Target, the thioredoxin (a thiol reductase) of Sodaliphilus pleomorphus, or possibly one domain of it: MKISHYLIAAFVALASLAASAQNTVEASPGKVIEVTQEQLSQLVGAVTAPGSWTPVNKRPAIVDFNASWCGPCRKLGVILEKAAKDYAGKIDFYSVDVDHNKSIARQLGINSIPFLLFCPVGQQPQGNMGLISRDELDNIINEYLLKTAP

Starting binder, a nanobody of 124 residues: QVQLVESGGGLVQAGGSLRLSCAASRRISDFNNVAWFRQAPGKEREFVAKINWKINFTTYGDSVKGRFTISRDNAEYLVYLQMDSLKPEDTAVYYCAATRGLFVGRSEEEYDYWGQGTQVTVSS

Co-folded model of the target and the binder:
Amino acid sequence: MKISHYLIAAFVALASLAASAQNTVEASPGKVIEVTQEQLSQLVGAVTAPGSWTPVNKRPAIVDFNASWCGPCRKLGVILEKAAKDYAGKIDFYSVDVDHNKSIARQLGINSIPFLLFCPVGQQPQGNMGLISRDELDNIINEYLLKTAP
Amino acid sequence: QVQLVESGGGLVQAGGSLRLSCAASRRISDFNNVAWFRQAPGKEREFVAKINWKINFTTYGDSVKGRFTISRDNAEYLVYLQMDSLKPEDTAVYYCAATRGLFVGRSEEEYDYWGQGTQVTVSS
Repeated sequence: MKISHYLIAAFVALASLAASAQNTVEASPGKVIEVTQEQLSQLVGAVTAPGSWTPVNKRPAIVDFNASWCGPCRKLGVILEKAAKDYAGKIDFYSVDVDHNKSIARQLGINSIPFLLFCPVGQQPQGNMGLISRDELDNIINEYLLKTAP
Repeated sequence: QVQLVESGGGLVQAGGSLRLSCAASRRISDFNNVAWFRQAPGKEREFVAKINWKINFTTYGDSVKGRFTISRDNAEYLVYLQMDSLKPEDTAVYYCAATRGLFVGRSEEEYDYWGQGTQVTVSS
């Protein structure tokens, strides 16, 4: 005569709960993590108005804006990989490919690469265009990002 | 409302030194970045040096690296350009420029405020 329709509806409802998958990229101490503009906005911050950055990072961070065709970017990448290991747990390191993230490059006014963004906790970041040495990087980290060290 | 005034230019023999000063009508540390540019007759304006106040980071043009030093006074109203080992090709009008911009490099378009310039002439 009639068979219950509620078993079918219950089965569909349980399948819907499996769709709540985690899609979050997290910082990985000791590594340079490649991120999109959207992932960067969740981990470090975003441009929220012209000339205005809204930070969300919980540790000081460095963001390397680069591209695969850029020779000086590859040299900087080697420096940053080593620095990420040395500052593990103190500084988080990220990489953004500007060819795949053109909007944030435009918002930041990046017209040449590599470009480094230095992001203290809860403050406006500072940027620098061009390749820097490891010694220059260490000076910026210690004089700016970690300036509260005893 | 913001005014920048360069001083210290003049005539100097090759191998000599000069120190340029840039004074602001406001505290110069209110600008995140301050730079020196120069323009020789018949040439485009060229980047010389910049200092980022917040990270205490300096950048130099290739032609002046090792000979020029950008610095600031402790009261934060003056930026200096110490020019050593001067050459005839350093002859130019030198400009001080500043911006509150957070993300600047070597392009003159990135600087909002400009001085009127000071002449430096290096004789052979």

Residues are numbered sequentially along each chain, not by an antibody scheme. Nothing here has been measured: every structure and binding outcome is a prediction.

The site combines target strands, which carry Phe115, Leu117, Gln126, Gly127 and Asn128, with helices bearing Leu108, Ile140 and Tyr144. In the nanobody's CDR2, Asn52 hydrogen-bonds to target Gln126 and Lys54 rests against it. Binder Ile55 touches target Gln126, Ile140 and Tyr144, while binder Phe57 lies on target Asn128, Ile132, Glu136 and Ile140. In CDR3, Leu102 touches target Gln124 and forms a backbone-to-backbone hydrogen bond with target Gly127. Binder Phe103 sits among target Leu108, Phe115, Leu117 and Pro125. All mutations are in the binder, and each trial is built on and compared with the current lead, initially this design.

Trial 1 makes Lys54Gln/Phe103Trp/Gly105Leu, and the modelled interaction gets weaker. The variant has no reliable placement on the target, so its contacts are unknown. Tryptophan may be too large for the hydrophobic patch that Phe103 occupies, and leucine adds bulk where Gly105 only grazes target Met129. Glutamine also removes the charge beside target Gln126, and these effects cannot be separated.

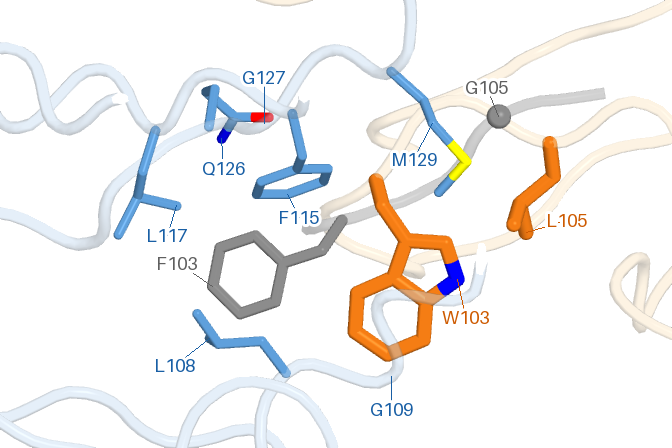
Phe103Trp and Gly105Leu near target Leu108, Phe115, Leu117 and Met129, with old side chains in gray, new ones in orange and target residues in blue. Dashes in these pictures mark polar contacts in a single prediction; only those that persist from model to model count as bonds in the text.

In trial 2, Asn32Ser/Lys54Arg/Tyr111Phe is predicted to diminish binding. Again the model cannot settle on an arrangement. In the current lead, binder Asn32 of CDR1 brushes target Gln126 and binder Tyr111 makes no lasting contact. Lys54 is the most engaged of the three, which makes its replacement a suspect, though this trial alone cannot assign the cause.

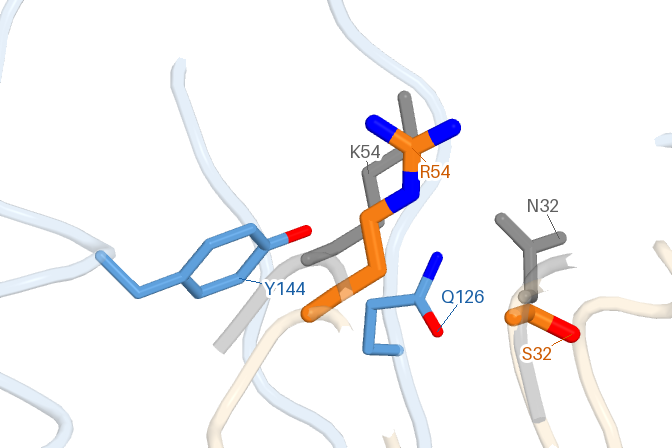
Lys54Arg and Asn32Ser beside target Gln126 and Tyr144.

Trial 3 introduces Asn52Leu/Lys54His/Leu102Thr, and the modelled interface deteriorates. No dependable structure emerges. Leucine cannot reproduce the side-chain hydrogen bonding of binder Asn52, histidine is shorter and stiffer than lysine, and threonine places a branch next to the backbone that pairs with target Gly127. Any of these could disturb the fit around target Gln126.

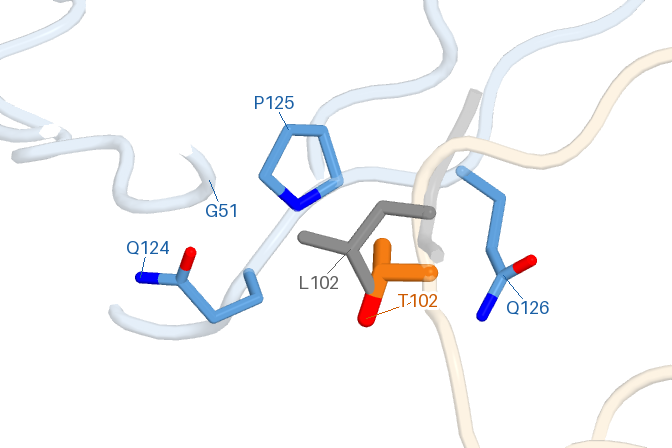
Leu102Thr with target Gly51, Gln124, Pro125 and Gln126.

Trial 4 tests Lys54Arg alone, which is expected to hurt. This mutation is enough to leave the nanobody's position uncertain, and it could account for trial 2. Both residues are positively charged, so charge alone is evidently insufficient. The slender lysine may fit against target Gln126 in a way that arginine's broad guanidinium group does not.

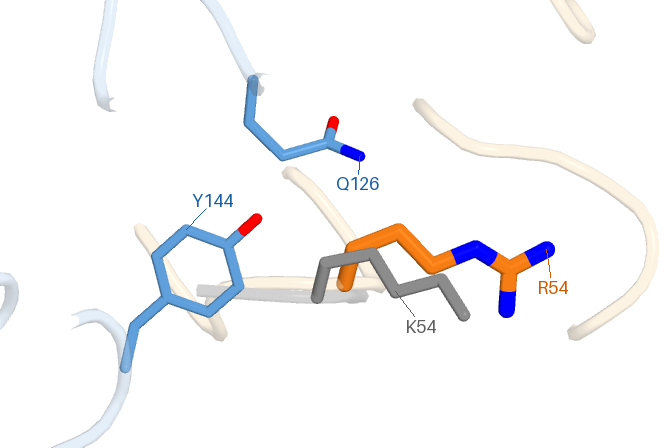
Lys54Arg next to target Gln126 and Tyr144.

With Ile55Phe in trial 5, the modelled interaction weakens. Isoleucine nestles between target Gln126, Ile140 and Tyr144, whereas the phenylalanine variant cannot be placed with confidence. Since both side chains are hydrophobic, the likely issue is shape: a flat, longer ring may not fit a space suited to a compact, branched group.

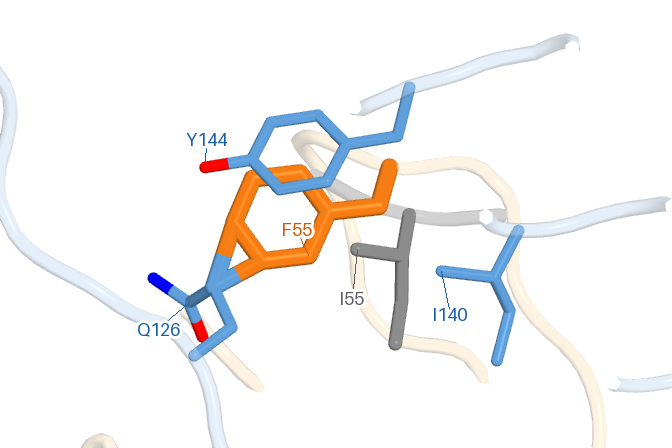
Ile55Phe among target Gln126, Ile140 and Tyr144.

Trial 6 combines Ile55Asp/Phe57Ser/Glu110Tyr and is inferior by the score. The predicted arrangement is again unreliable. Two hydrophobic binder residues that cover target Ile140 become polar, and aspartate would bring a charge to a largely nonpolar surface. That is a plausible cost, but it cannot be disentangled from the mutation of binder Glu110, which only skims target Gly109 and Asn111.

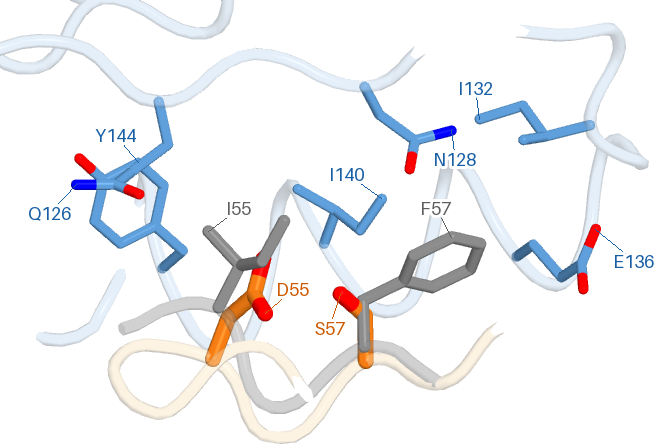
Phe57Ser and Ile55Asp, with the variant overlaid on the earlier design's pose, near target Gln126, Asn128, Ile132, Glu136, Ile140 and Tyr144.

In trial 7, Leu102Arg is predicted to boost binding. Arginine keeps leucine's contact with target Gln124, adds one with Gln126, and hydrogen-bonds to the backbone of target Gly51 and Pro125. The earlier backbone bond to target Gly127 is no longer seen, while binder Ile55 gains contact with target Phe118. A long side chain tipped with hydrogen-bond donors suits accessible backbone carbonyls, which probably explains the gain. This variant becomes the current lead.

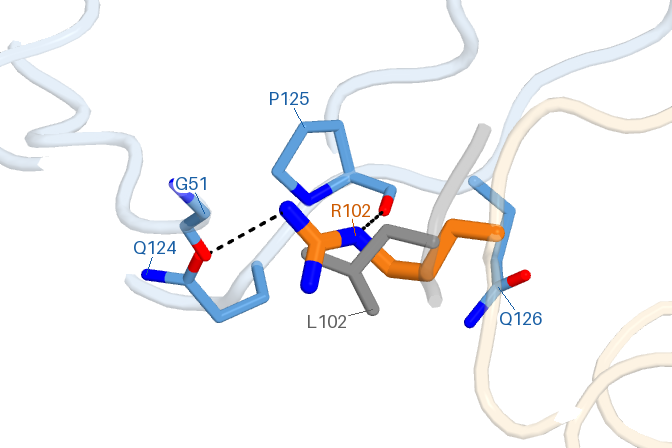
Leu102Arg with target Gly51, Gln124, Pro125 and Gln126.

Trial 8 makes Thr58Lys/Gly101Asn/Arg102Gly, and the modelled interface deteriorates. No trustworthy complex is obtained. Neither Thr58 nor Gly101 touches the target consistently in the current lead, so the obvious loss is the arginine that reaches target Gly51 and Pro125. The other mutations could still act through loop shape, so glycine cannot be singled out.

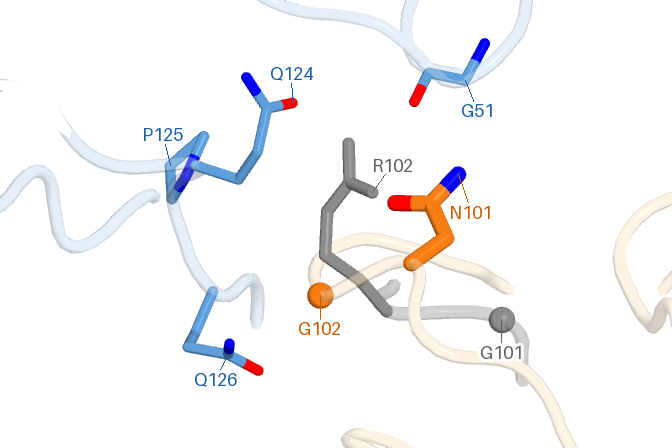
Arg102Gly and Gly101Asn near target Gly51, Gln124, Pro125 and Gln126.

Phe57Ser/Thr58Lys/Arg100Asn, in trial 9, is expected to hurt. Serine hydrogen-bonds to target Asn128 but gives up the ring's contacts with Ile132, Glu136 and Ile140. Binder positions 58 and 100 make no stable contact before or after, and binder Phe103 loses a contact with target Gly127. The clearest change is thus a trade of broad packing for a local polar bond.

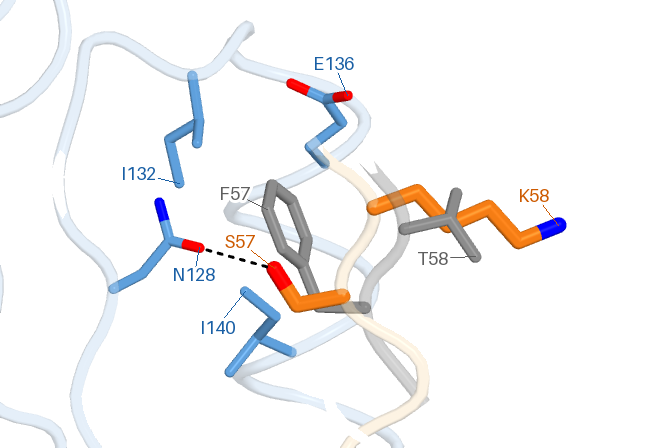
Phe57Ser and Thr58Lys near target Asn128, Ile132, Glu136 and Ile140.

Trial 10 isolates Phe57Ser, and the modelled interaction gets weaker. The same exchange appears, with a hydrogen bond to target Asn128 replacing the aromatic packing. In this setting the bond apparently does not repay the loss of buried surface, and the current lead keeps Phe57.

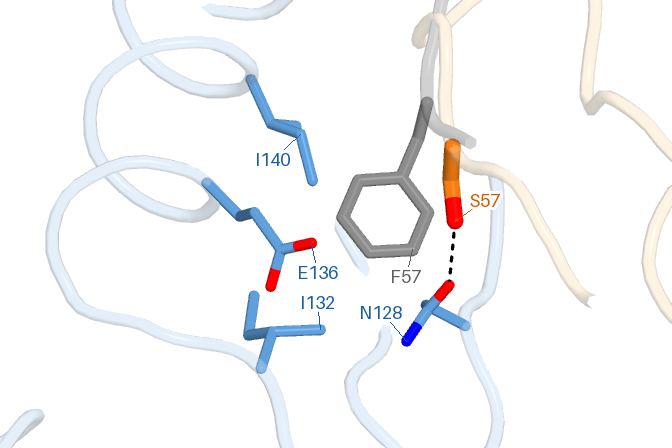
Phe57Ser with target Asn128, Ile132, Glu136 and Ile140.

Trial 11 brings Trp53Leu/Gly101Asn/Glu110Tyr, and the modelled interface improves. Where glutamate only grazes target Asn111 and Met129, tyrosine hydrogen-bonds to the first and lies against the second, as befits a ring with a polar tip. Binder Lys50 gains a hydrogen bond to target Asn128, although binder Ile55 loses its contact with target Phe118. Binder Leu53 and Asn101 make no persistent contact. Tyrosine offers the most visible explanation, but no variant isolates its contribution. All three mutations pass into the current lead.

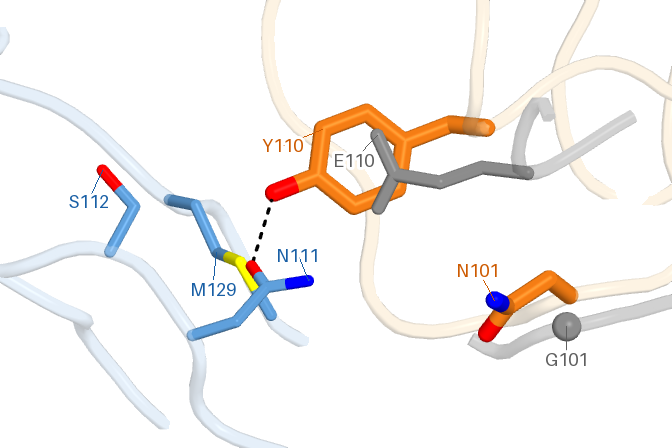
Glu110Tyr and Gly101Asn, shown with target Asn111, Ser112 and Met129.

In trial 12, Asn32Ser/Phe57Ser/Arg102Gly is superior by the score. The nanobody shifts on the target. Ser32 preserves the hydrogen bond that Asn32 makes to target Gln126 in the current lead, and Ser57 bonds to target Asn128 in place of the ring's packing. Gly102 gives up arginine's bonds to target Gly51 and Pro125 and restores the backbone pairing with Gly127. Binder Ile55 regains target Phe118, and binder Phe103 gains target Gly51 while leaving Phe115 and Gln126. The bond from binder Lys50 to target Asn128 disappears.

Each of these mutations has appeared in a losing variant, and Phe57Ser loses by itself. Together, on this background, the smaller side chains may let the nanobody settle differently against the target strand. A substitution's value can depend on its neighbors, so the credit belongs to the set, which is carried forward.

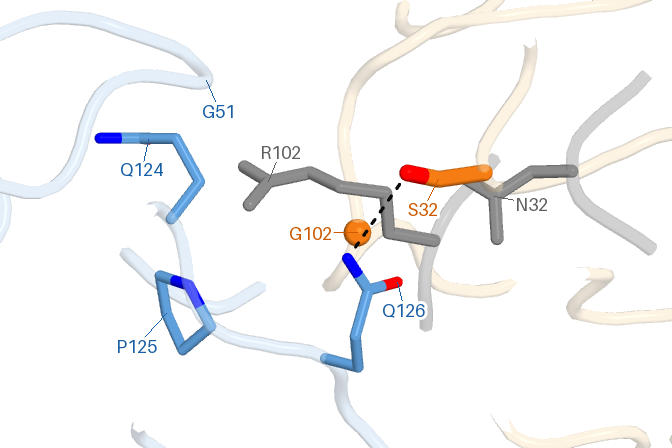
Arg102Gly and Asn32Ser near target Gly51, Gln124, Pro125 and Gln126.

Trial 13 makes Gly105Ser, and predicted binding is essentially unchanged. Glycine has no regular contact here, and serine merely brushes target Gly109 and Asn111. This spot at the edge of the interface seems to tolerate a small polar group without rewarding it, so Gly105 stays.

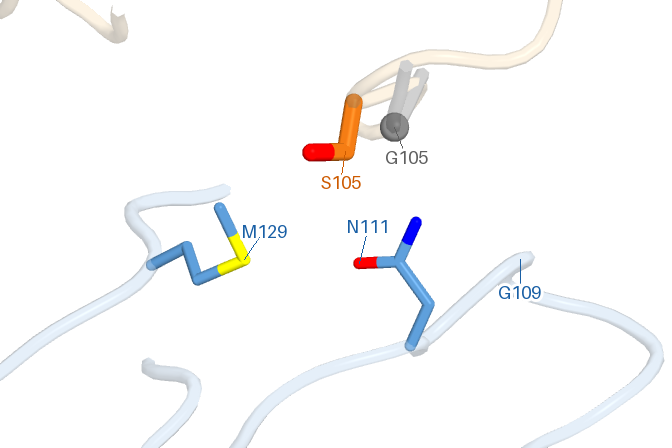
Gly105Ser near target Gly109, Asn111 and Met129.

With Tyr110Gly in trial 14, the modelled interaction gets stronger. In the shifted arrangement, the tyrosine no longer holds onto the target, and glycine makes no contact either. The only noted difference is that binder Phe103 loses touch with target Leu117, so the contacts do not explain the gain. An effect on the shape or flexibility of CDR3 is possible. Gly110 joins the current lead.

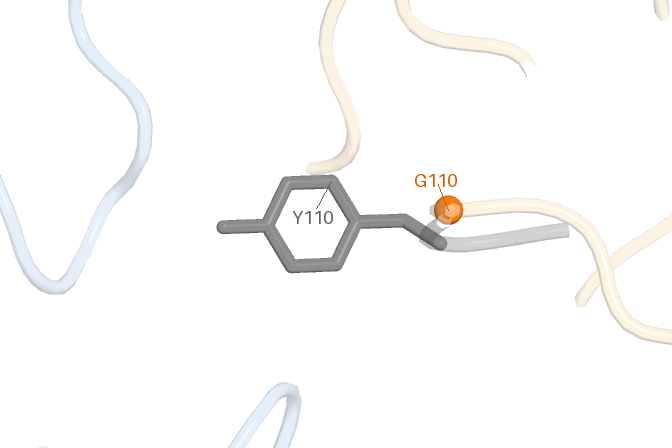
Tyr110Gly, with no target residue close enough to be drawn.

Trial 15 makes Asn52Tyr/Lys54Tyr/Asn101Ser and is predicted to diminish binding sharply. The model finds no convincing placement. In the current lead, binder Asn52 bonds to target Gln126, binder Lys54 lies against Gln126 and Tyr144, and binder Asn101 now touches target Gly51. Two large rings could crowd the region around target Gln126, though the serine may also contribute.

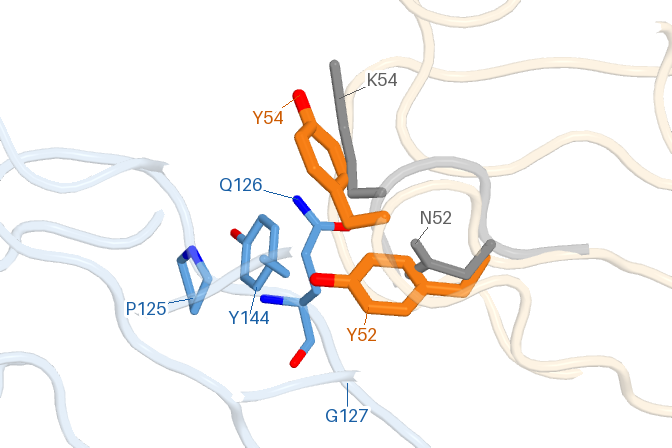
Lys54Tyr and Asn52Tyr, with the variant overlaid on the earlier design's pose, near target Pro125, Gln126, Gly127 and Tyr144.

In trial 16, Asn101Phe makes the modelled interface deteriorate markedly. Phenylalanine still touches target Gly51, but the nearby binder Phe103 loses its contact with target Ser52. A bulky, nonpolar ring may fit poorly against this target loop and nudge CDR3 out of place, although the visible change is modest for so large a decline.

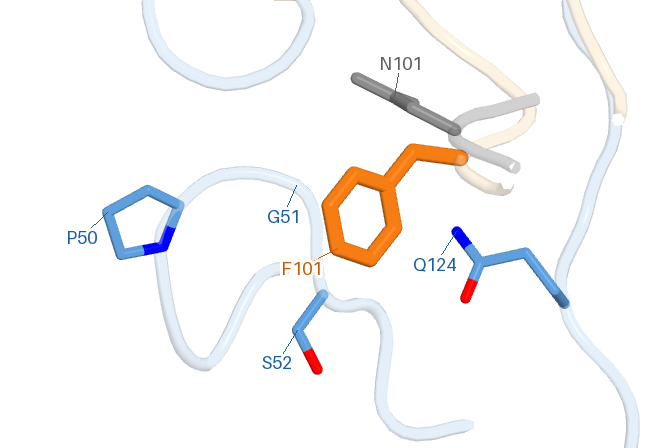
Asn101Phe beside target Pro50, Gly51, Ser52 and Gln124.

Trial 17 substitutes Asn101Asp, which is expected to hurt. The contact with target Gly51 persists, and binder Phe103 again loses target Ser52. Aspartate is almost the same size as asparagine, so bulk cannot explain both results at this position. Taken together, they suggest a preference for a compact, neutral amide, which can donate hydrogen bonds where neither replacement side chain can.

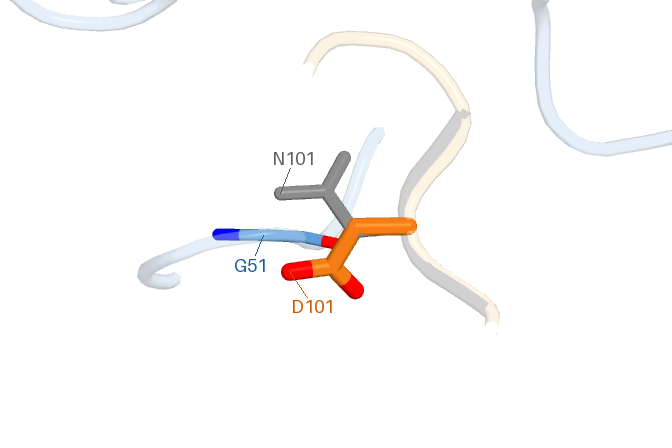
Asn101Asp next to target Gly51.

Trial 18 makes Lys54Thr/Ile55Ala/Phe103Glu, and the result is far inferior by the score. No credible arrangement remains. Threonine and alanine shorten the side chains that together cover target Phe118, Gln126, Ile140 and Tyr144. Glutamate replaces a ring lying among target Val47, Gly51, Ser52, Leu108 and Pro125 with a charge. Both hydrophobic patches are probably compromised, but the individual costs are unknown.

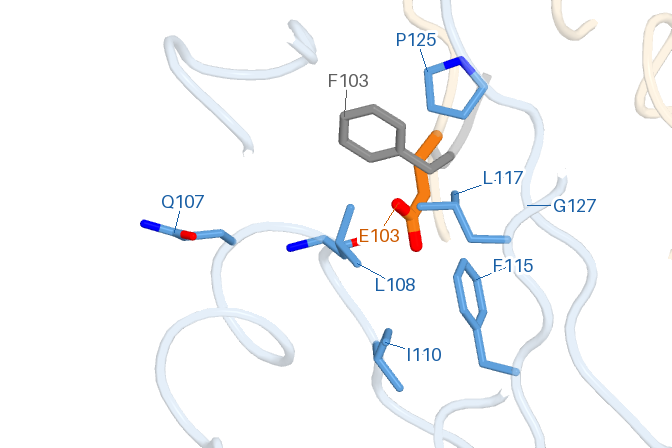
Phe103Glu, with the variant overlaid on the earlier design's pose, near target Gln107, Leu108, Phe115, Leu117 and Pro125.

The best design overall comes from trial 14 and differs from the start by Asn32Ser/Trp53Leu/Phe57Ser/Gly101Asn/Leu102Gly/Glu110Gly. Its interface is modelled with confidence, and it is far superior to the starting design by the score.

Final sequence: QVQLVESGGGLVQAGGSLRLSCAASRRISDFSNVAWFRQAPGKEREFVAKINLKINSTTYGDSVKGRFTISRDNAEYLVYLQMDSLKPEDTAVYYCAATRNGFVGRSEEGYDYWGQGTQVTVSS

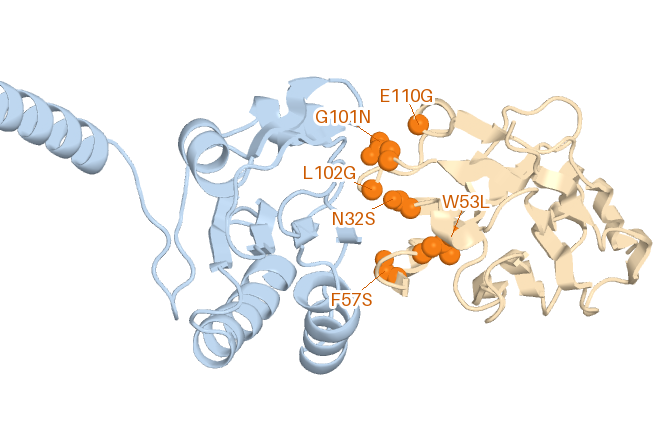
The whole final complex, with the target in pale blue, the binder in pale orange and the side chains that differ from the start as orange spheres.

For this target, the predictions favor a binder that pairs polar contacts along the Gln126 to Asn128 strand with well-fitted hydrophobic groups on either side. Binder Ser32 and Asn52 hydrogen-bond to target Gln126, binder Gly102 pairs its backbone with target Gly127, and binder Ser57 bonds to target Asn128. The small residues at binder positions 32, 57 and 102 are favored as a set; before the nanobody shifts, phenylalanine at 57 and arginine at 102 do better than the alternatives tested singly.

The packing comes from a compact, branched Ile55 against target Phe118, Ile140 and Tyr144, a slender Lys54 along target Gln126 and Tyr144, and an aromatic Phe103 among target Val47, Leu108 and Pro125. The models also prefer neutral asparagine at binder position 101, beside target Gly51, and glycine over tyrosine at 110 once that ring is out of contact.

The mutations they disfavor individually include arginine at binder position 54, phenylalanine at 55, and phenylalanine or aspartate at 101. Replacing binder Asn52 or Phe103, or putting a charge into either hydrophobic patch, also looks unfavorable, although that evidence comes only from combined mutations.